# Editing a minibinder against ribosomal protein bL21

The target was the bacterial large ribosomal subunit protein bL21.

Target sequence: MFAVVKIAGQQFRVQEGDTLYVPRLAANNGDKVEFNEVLLVSSDGKLSLGADVKSIVKAEVLSNLIQGDKVIAYKQKRRKGFRKKHGHRTHYTKIKIDAIA

Starting binder sequence: GEDEEVERYDDLVTAMEIMVDELKKDKNITSPPWGSLLLQAMRKLRKLRKKIKKFKKKAKKKKNKKMAKMDIGAIKSLLATLNKLLAKRKKAMQ

Computed backbone of the complex, before any changes:
Amino acid sequence: MFAVVKIAGQQFRVQEGDTLYVPRLAANNGDKVEFNEVLLVSSDGKLSLGADVKSIVKAEVLSNLIQGDKVIAYKQKRRKGFRKKHGHRTHYTKIKIDAIA
Amino acid sequence: GEDEEVERYDDLVTAMEIMVDELKKDKNITSPPWGSLLLQAMRKLRKLRKKIKKFKKKAKKKKNKKMAKMDIGAIKSLLATLNKLLAKRKKAMQ
Repeated sequence: MFAVVKIAGQQFRVQEGDTLYVPRLAANNGDKVEFNEVLLVSSDGKLSLGADVKSIVKAEVLSNLIQGDKVIAYKQKRRKGFRKKHGHRTHYTKIKIDAIA
Repeated sequence: GEDEEVERYDDLVTAMEIMVDELKKDKNITSPPWGSLLLQAMRKLRKLRKKIKKFKKKAKKKKNKKMAKMDIGAIKSLLATLNKLLAKRKKAMQ
């Protein structure tokens, strides 16, 4: 079972037990967070999309002040963030996926 | 707003694109005879991306845009193709 969830404007493919780095969240270490913008869920080898998805992704914040290096500010080809901004570091939050329910 | 509706549609297509990208790496799916079904999914995804690009261009011209005319049937068609591929993958793993 896995889900595609939108967190801070980016989509992540997640499974229970995964740890991942997401753009900085307004949360503290040890906080429980829930993400309800779940776009896709696979259950029993069948995909549910959009309005058919009732799942919520529950996660725990492991670390909230991990600085990303200079590579991370560039997200899409139509955006030229580094060319429009001087050297920029992006902060990340490390989270653990506790449940997809 | 109409910008939110286009972005929602784009989000759904992006989520399905993640599945297409995963299936492209699966040897059980990329081999004949199943490779043609994957190619169908990829063509459907490309058509959806073109429709989204056209909607975004029309929104920039400040014309009233009806999101009900974005093709929900094309989204359902791609989803059905992906579910068919996943069923074949599950059977191949047995």

Every structure and outcome here was predicted by computation, with no binding measurement behind it.

## Helix 1 and the surfaces around the interface

We began with Ala68→Leu in the binder's helix 3, where the alanine had no lasting contact with the target. The modelled interface was essentially unchanged. The leucine did not reach the target either, and although binder Ala15 picked up a contact with target Leu40, the starting design remained the parent sequence, the one on which the next edit was made.

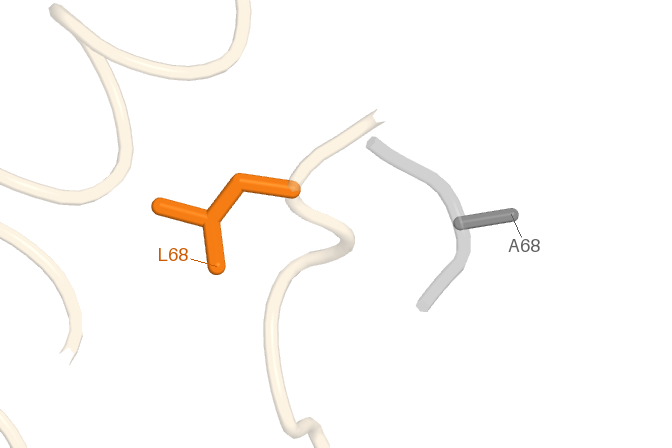
Ala68→Leu with the old binder overlaid on the new pose, the old side chain gray and the new one orange; target residues, blue in these close-ups, are too distant to appear here. Only one of the repeated predictions is pictured each time, with dashes for its possible hydrogen bonds; some don't hold up in repeat predictions, and the text doesn't count them.

The next variant, Thr14→Ile, changed a helix 1 residue that rested against target Gln11. It made no real difference to the modelled interaction and was not kept. Isoleucine leaned on the same glutamine, which suggested that the threonine's hydroxyl mattered little and that either branched side chain could serve.

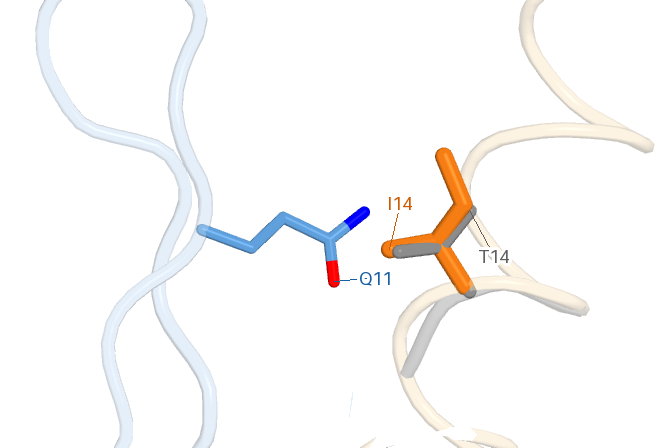
Thr14→Ile, shown with target Gln11.

Ala80→Lys put a positive charge on helix 4, in place of an alanine that did not engage the target. Again the modelled interface held level, and the parent sequence stayed. The lysine found no partner, so it probably just faced solvent.

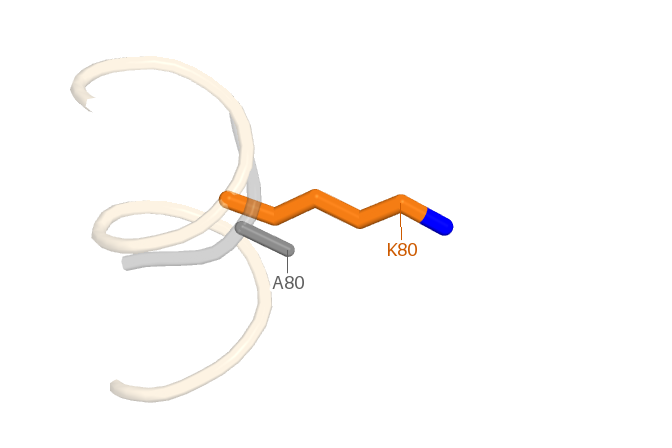
Ala80→Lys, with no target residue near enough to draw.

Lys25→Glu reversed a charge on helix 1, where the lysine had no regular partner on the target. The modelled interaction got stronger, and this variant became the parent sequence. The glutamate had no regular partner either, so contacts did not explain the gain. Both proteins were rich in basic residues, and reduced repulsion between them was one possibility.

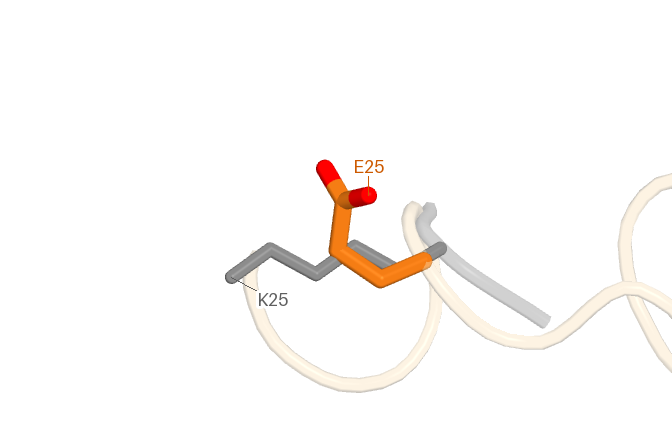
Lys25→Glu, with no target residue in drawing range.

Ala68→Leu was then tried on this new background, with the alanine still out of contact. The modelled interface neither improved nor deteriorated, and the edit was dropped. Binder Ile18 gained contacts with target Gln11 and Arg13, but Leu68 itself remained away from the target, apparently too remote to matter.

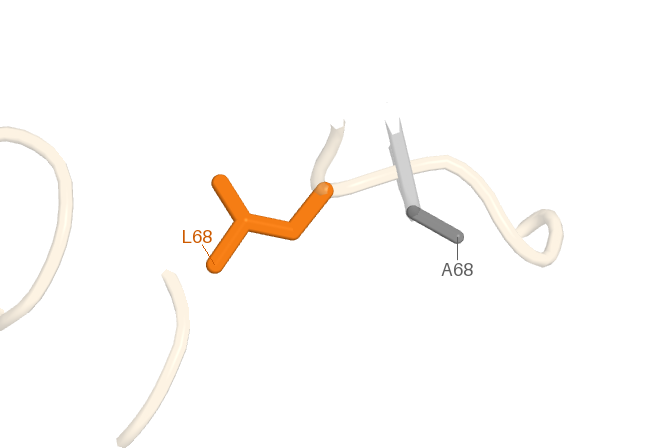
Ala68→Leu on the Glu25 background, with no target residue close enough to show.

## Helices 1 and 4 against the target's strands

Binder Ala15 sat against target Val4 and Leu39, and its backbone formed a hydrogen bond with target Gln11. With Ala15→His, the modelled interface deteriorated sharply, and the variant was discarded. The binder could no longer be placed reliably, so there were no trustworthy new contacts to read. Most likely, a polar ring could not fit into a hydrophobic space that suited a methyl group.

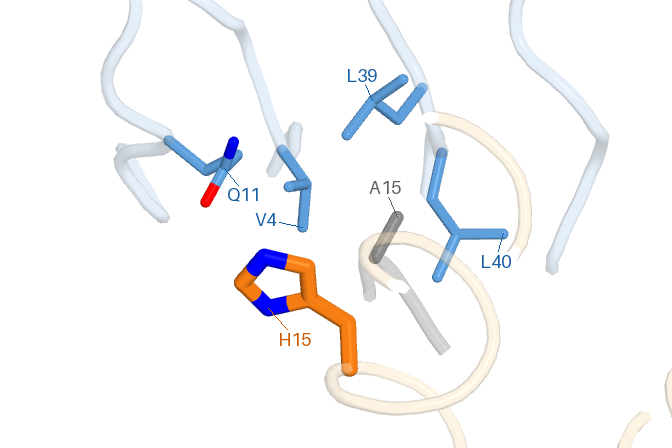
Ala15→His among target Val4, Gln11, Leu39 and Leu40.

On helix 4, Leu79→Tyr replaced a leucine that lay against target Leu47 and Leu49. The modelled interaction got much weaker, so the leucine stayed. Yet the tyrosine kept both partners, added target Ser48 and hydrogen-bonded to the backbone of Leu47. Other contacts rearranged, with binder Glu22, for example, trading its packing on target Arg13 for Phe2. Perhaps the larger ring disturbed how the helices sat; in any case, extra contacts did not guarantee a better prediction.

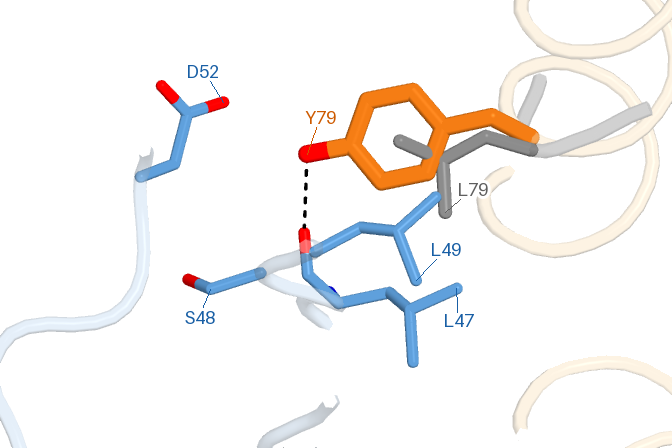
Leu79→Tyr beside target Leu47, Ser48, Leu49 and Asp52.

Back on helix 1, the edit was Asp11→Trp. The aspartate touched target Lys6 and Leu39, formed a salt bridge with that lysine and hydrogen-bonded through its backbone to target Gln11, though it also lay near the like charge of target Glu37. A large deterioration of the modelled interface followed, and the edit was rejected. No dependable arrangement of the complex emerged. Losing the salt bridge and adding a bulky indole plausibly outweighed any relief from repulsion.

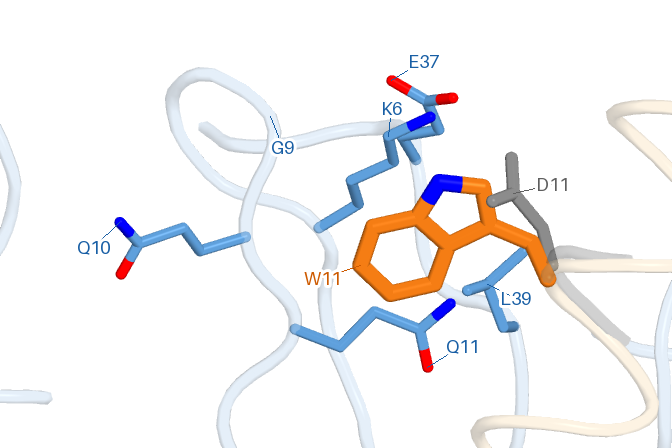
Asp11→Trp, overlaid on the earlier design's pose, with target Lys6, Gly9, Gln10, Gln11, Glu37 and Leu39.

## Helix 2 and the early turns of helix 1

Pro33→Glu took us to helix 2 and a proline with no persistent target contact. The modelled interface improved, and Glu33 joined Glu25 in the parent sequence. The new glutamate made no persistent contact at this stage, although binder Ile18 gained one with target Gln11. The cause was unclear: a freer backbone or a less positive binder might have helped.

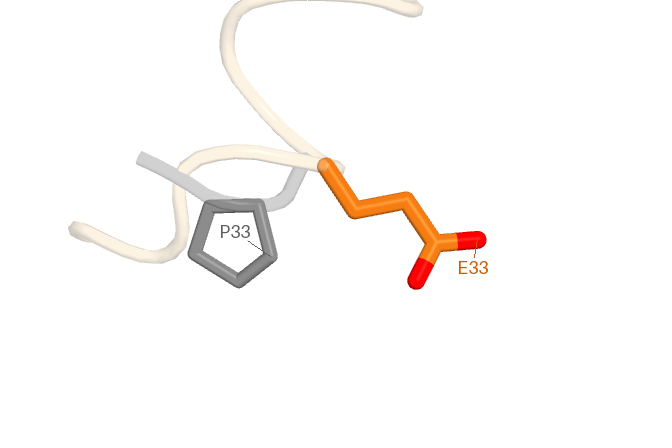
Pro33→Glu, with no target residue near enough to appear.

Binder Leu12 touched target Leu49, and the next variant carried Leu12→Pro. This weakened the modelled interaction greatly and was not carried forward. Proline still touched Leu49, and binder Asp11 and Ala15 even gained contacts, while binder Leu86 lost one with target Gly45. The likelier trouble lay in the backbone, since proline lacks the amide hydrogen that a helix needs and may have distorted helix 1.

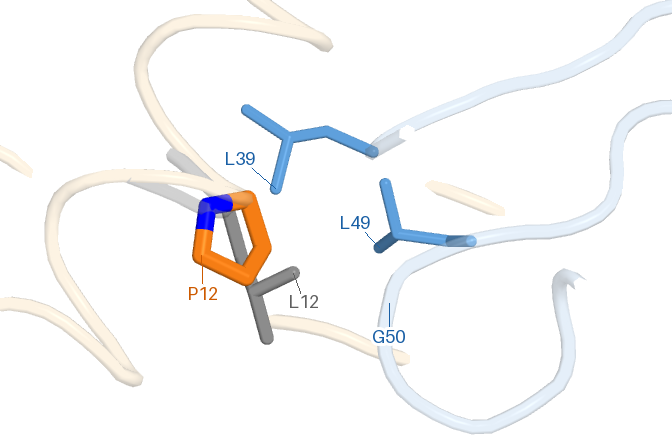
Leu12→Pro with target Leu39, Leu49 and Gly50.

Glu7→Asn removed a charge that only grazed target Lys6. The modelled interaction stayed about the same, and Glu7 was retained. The asparagine had no lasting contact, so the glancing one had evidently contributed little, perhaps because binder Asp11 already paired with that lysine.

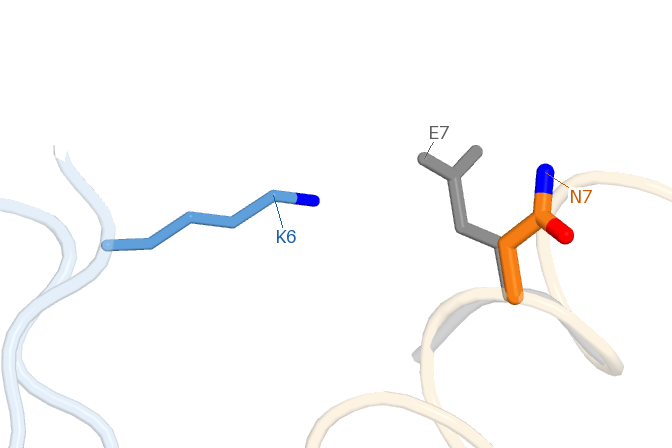
Glu7→Asn, shown with target Lys6.

## Side chains facing target Leu47, Val4 and Leu49

Leu82→Gln altered a helix 4 residue that leaned on target Leu47. The modelled interface deteriorated badly, and the parent sequence was left alone. Glutamine still reached Leu47, which binder Met19 now touched too, while binder Ile18 lost target Gln11. A polar amide was probably a poor cover for a leucine, as it would give up water without gaining a hydrogen bond in return.

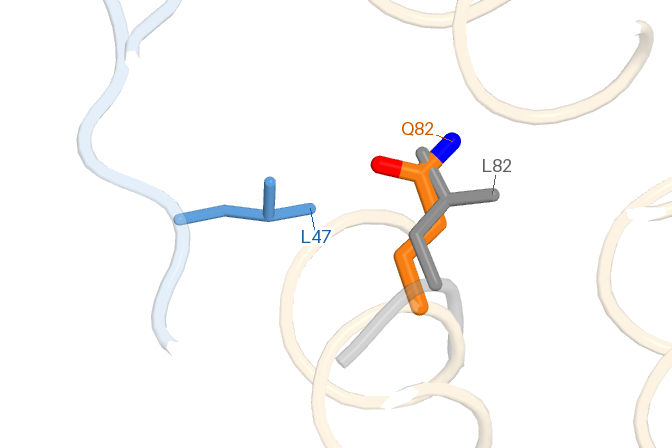
Leu82→Gln next to target Leu47.

Binder Ile18 lay across target Val4, Gln11 and Arg13. When the edit Ile18→Tyr was made, the modelled interaction got weaker, and the variant was set aside. Tyrosine held on to Val4 and Arg13 but not Gln11, and neighbouring binder Met19 lost target Leu40 while gaining Leu47. The ring seemed to fit less neatly than the compact isoleucine.

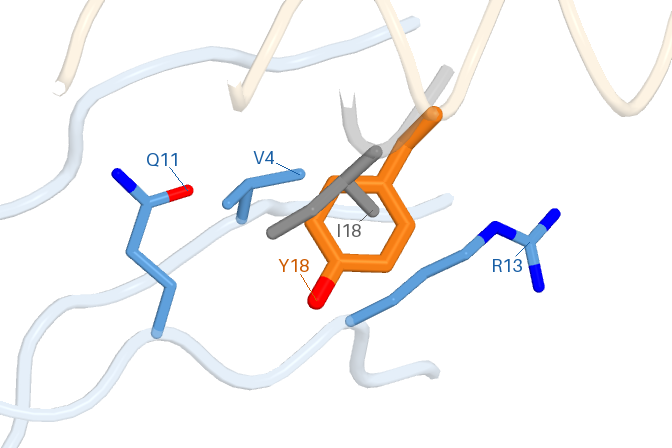
Ile18→Tyr with target Val4, Gln11 and Arg13.

Ala15→Trp returned to the alanine that nestled against target Val4 and Leu39, its backbone bonded to Gln11. The modelled interaction became far weaker, and alanine was kept. As with histidine, the prediction could not settle on a placement for the binder. Together, the two variants suggested that helix 1 approached the strands too closely here to admit a ring.

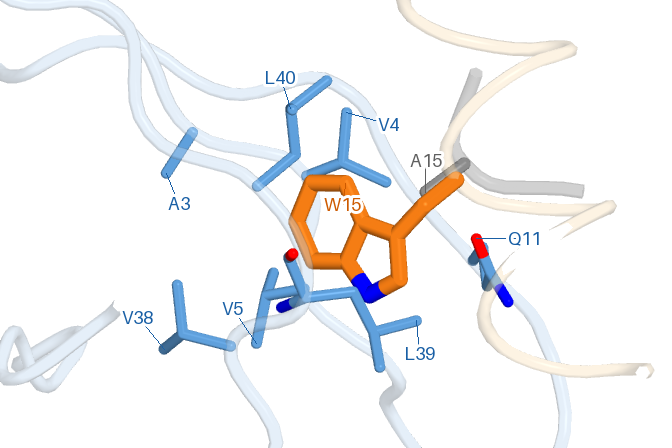
Ala15→Trp, overlaid on the earlier design's pose, with target Ala3, Val4, Val5, Gln11, Val38, Leu39 and Leu40.

Ile18→Gln put a flexible, polar side chain where isoleucine met target Val4, Gln11 and Arg13. The modelled interface deteriorated, so isoleucine remained. Glutamine made no stable contact, and the helix's packing moved toward target Leu39 and Leu40: binder Ala15 lost Val4 and its hydrogen bond to Gln11, and binder Met16 lost Leu49. Taken with the tyrosine, this pointed to a need for a medium-sized hydrophobic residue.

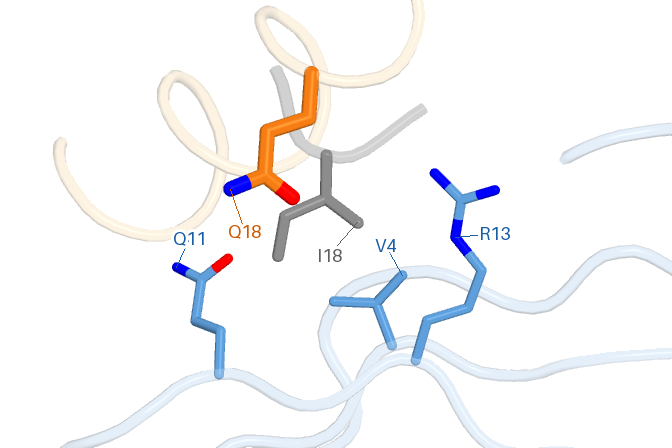
Ile18→Gln with target Val4, Gln11 and Arg13.

Leu12→Tyr placed an aromatic ring where the binder's leucine touched target Leu49. The modelled interaction got stronger, and the variant became the parent sequence. Tyrosine kept Leu49 and also reached target Leu39 and Gly50, and the binder shifted on the target. Binder Ala15 exchanged Leu39 for Leu40, Met19 gained Leu47 and Glu22 gained Phe2, while Ile18 let go of Gln11 and Leu79 of Leu47. The ring probably covered more hydrophobic surface while, unlike proline, preserving the helix, though the shift itself may have contributed.

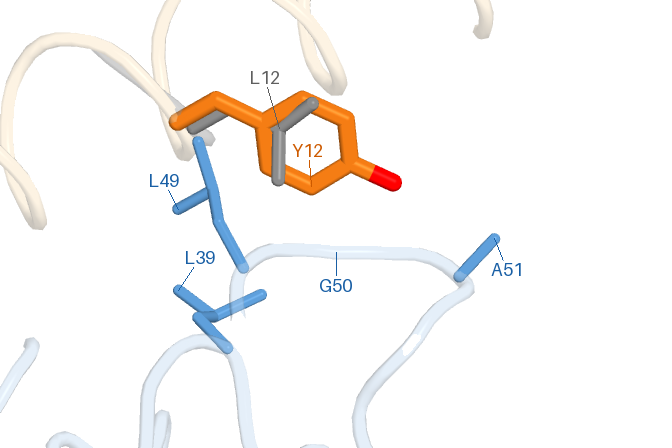
Leu12→Tyr with target Leu39, Leu49, Gly50 and Ala51.

## The interface as a whole

The best design carried Lys25→Glu, Pro33→Glu and Leu12→Tyr. Its modelled interface was greatly improved over the start and was predicted with confidence.

Final binder sequence: GEDEEVERYDDYVTAMEIMVDELKEDKNITSPEWGSLLLQAMRKLRKLRKKIKKFKKKAKKKKNKKMAKMDIGAIKSLLATLNKLLAKRKKAMQ

Helix 1 still lay across the target's strands, but helix 2 had replaced helix 4 as the second contact surface. Binder Glu33 now hydrogen-bonded to the backbone of target Gly45, and binder Leu37 touched Gly45 and Lys46. Binder Gln40 bonded to the backbone of Gly45 and Leu47, while binder Lys44 lay along Leu47 and Leu49 and formed a salt bridge with target Asp52.

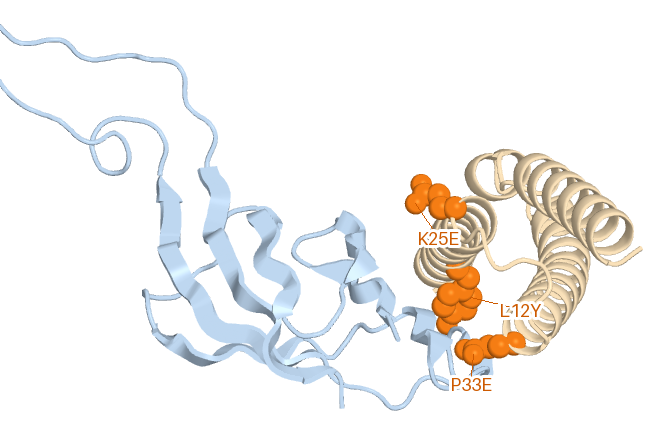
The whole final complex, with the target pale blue, the binder pale orange and the side chains that differ from the start as orange spheres.

So what did this target want? The predictions favored a helix with a hydrophobic face covering target Phe2, Val4, Leu39, Leu40, Leu47 and Leu49. On the binder, that meant a broad tyrosine at 12, a small alanine at 15 and a compact isoleucine at 18, alongside methionines at 16 and 19 that were never varied. Acidic residues flanked this face, with binder Asp11 and the more dispensable Glu7 pairing with target Lys6, and binder Glu22 with target Arg13. The predictions also favored glutamate at binder positions 25 and 33, for less certain reasons.

They disfavored rings at binder position 15, tryptophan at 11, proline at 12, and tyrosine or glutamine at 18. While helix 4 faced the target, they also preferred leucine to tyrosine at 79 and to glutamine at 82. Of the positions where a ring was tried, only 12 rewarded it, so the predictions favored matching each side chain to its space over simply adding bulk.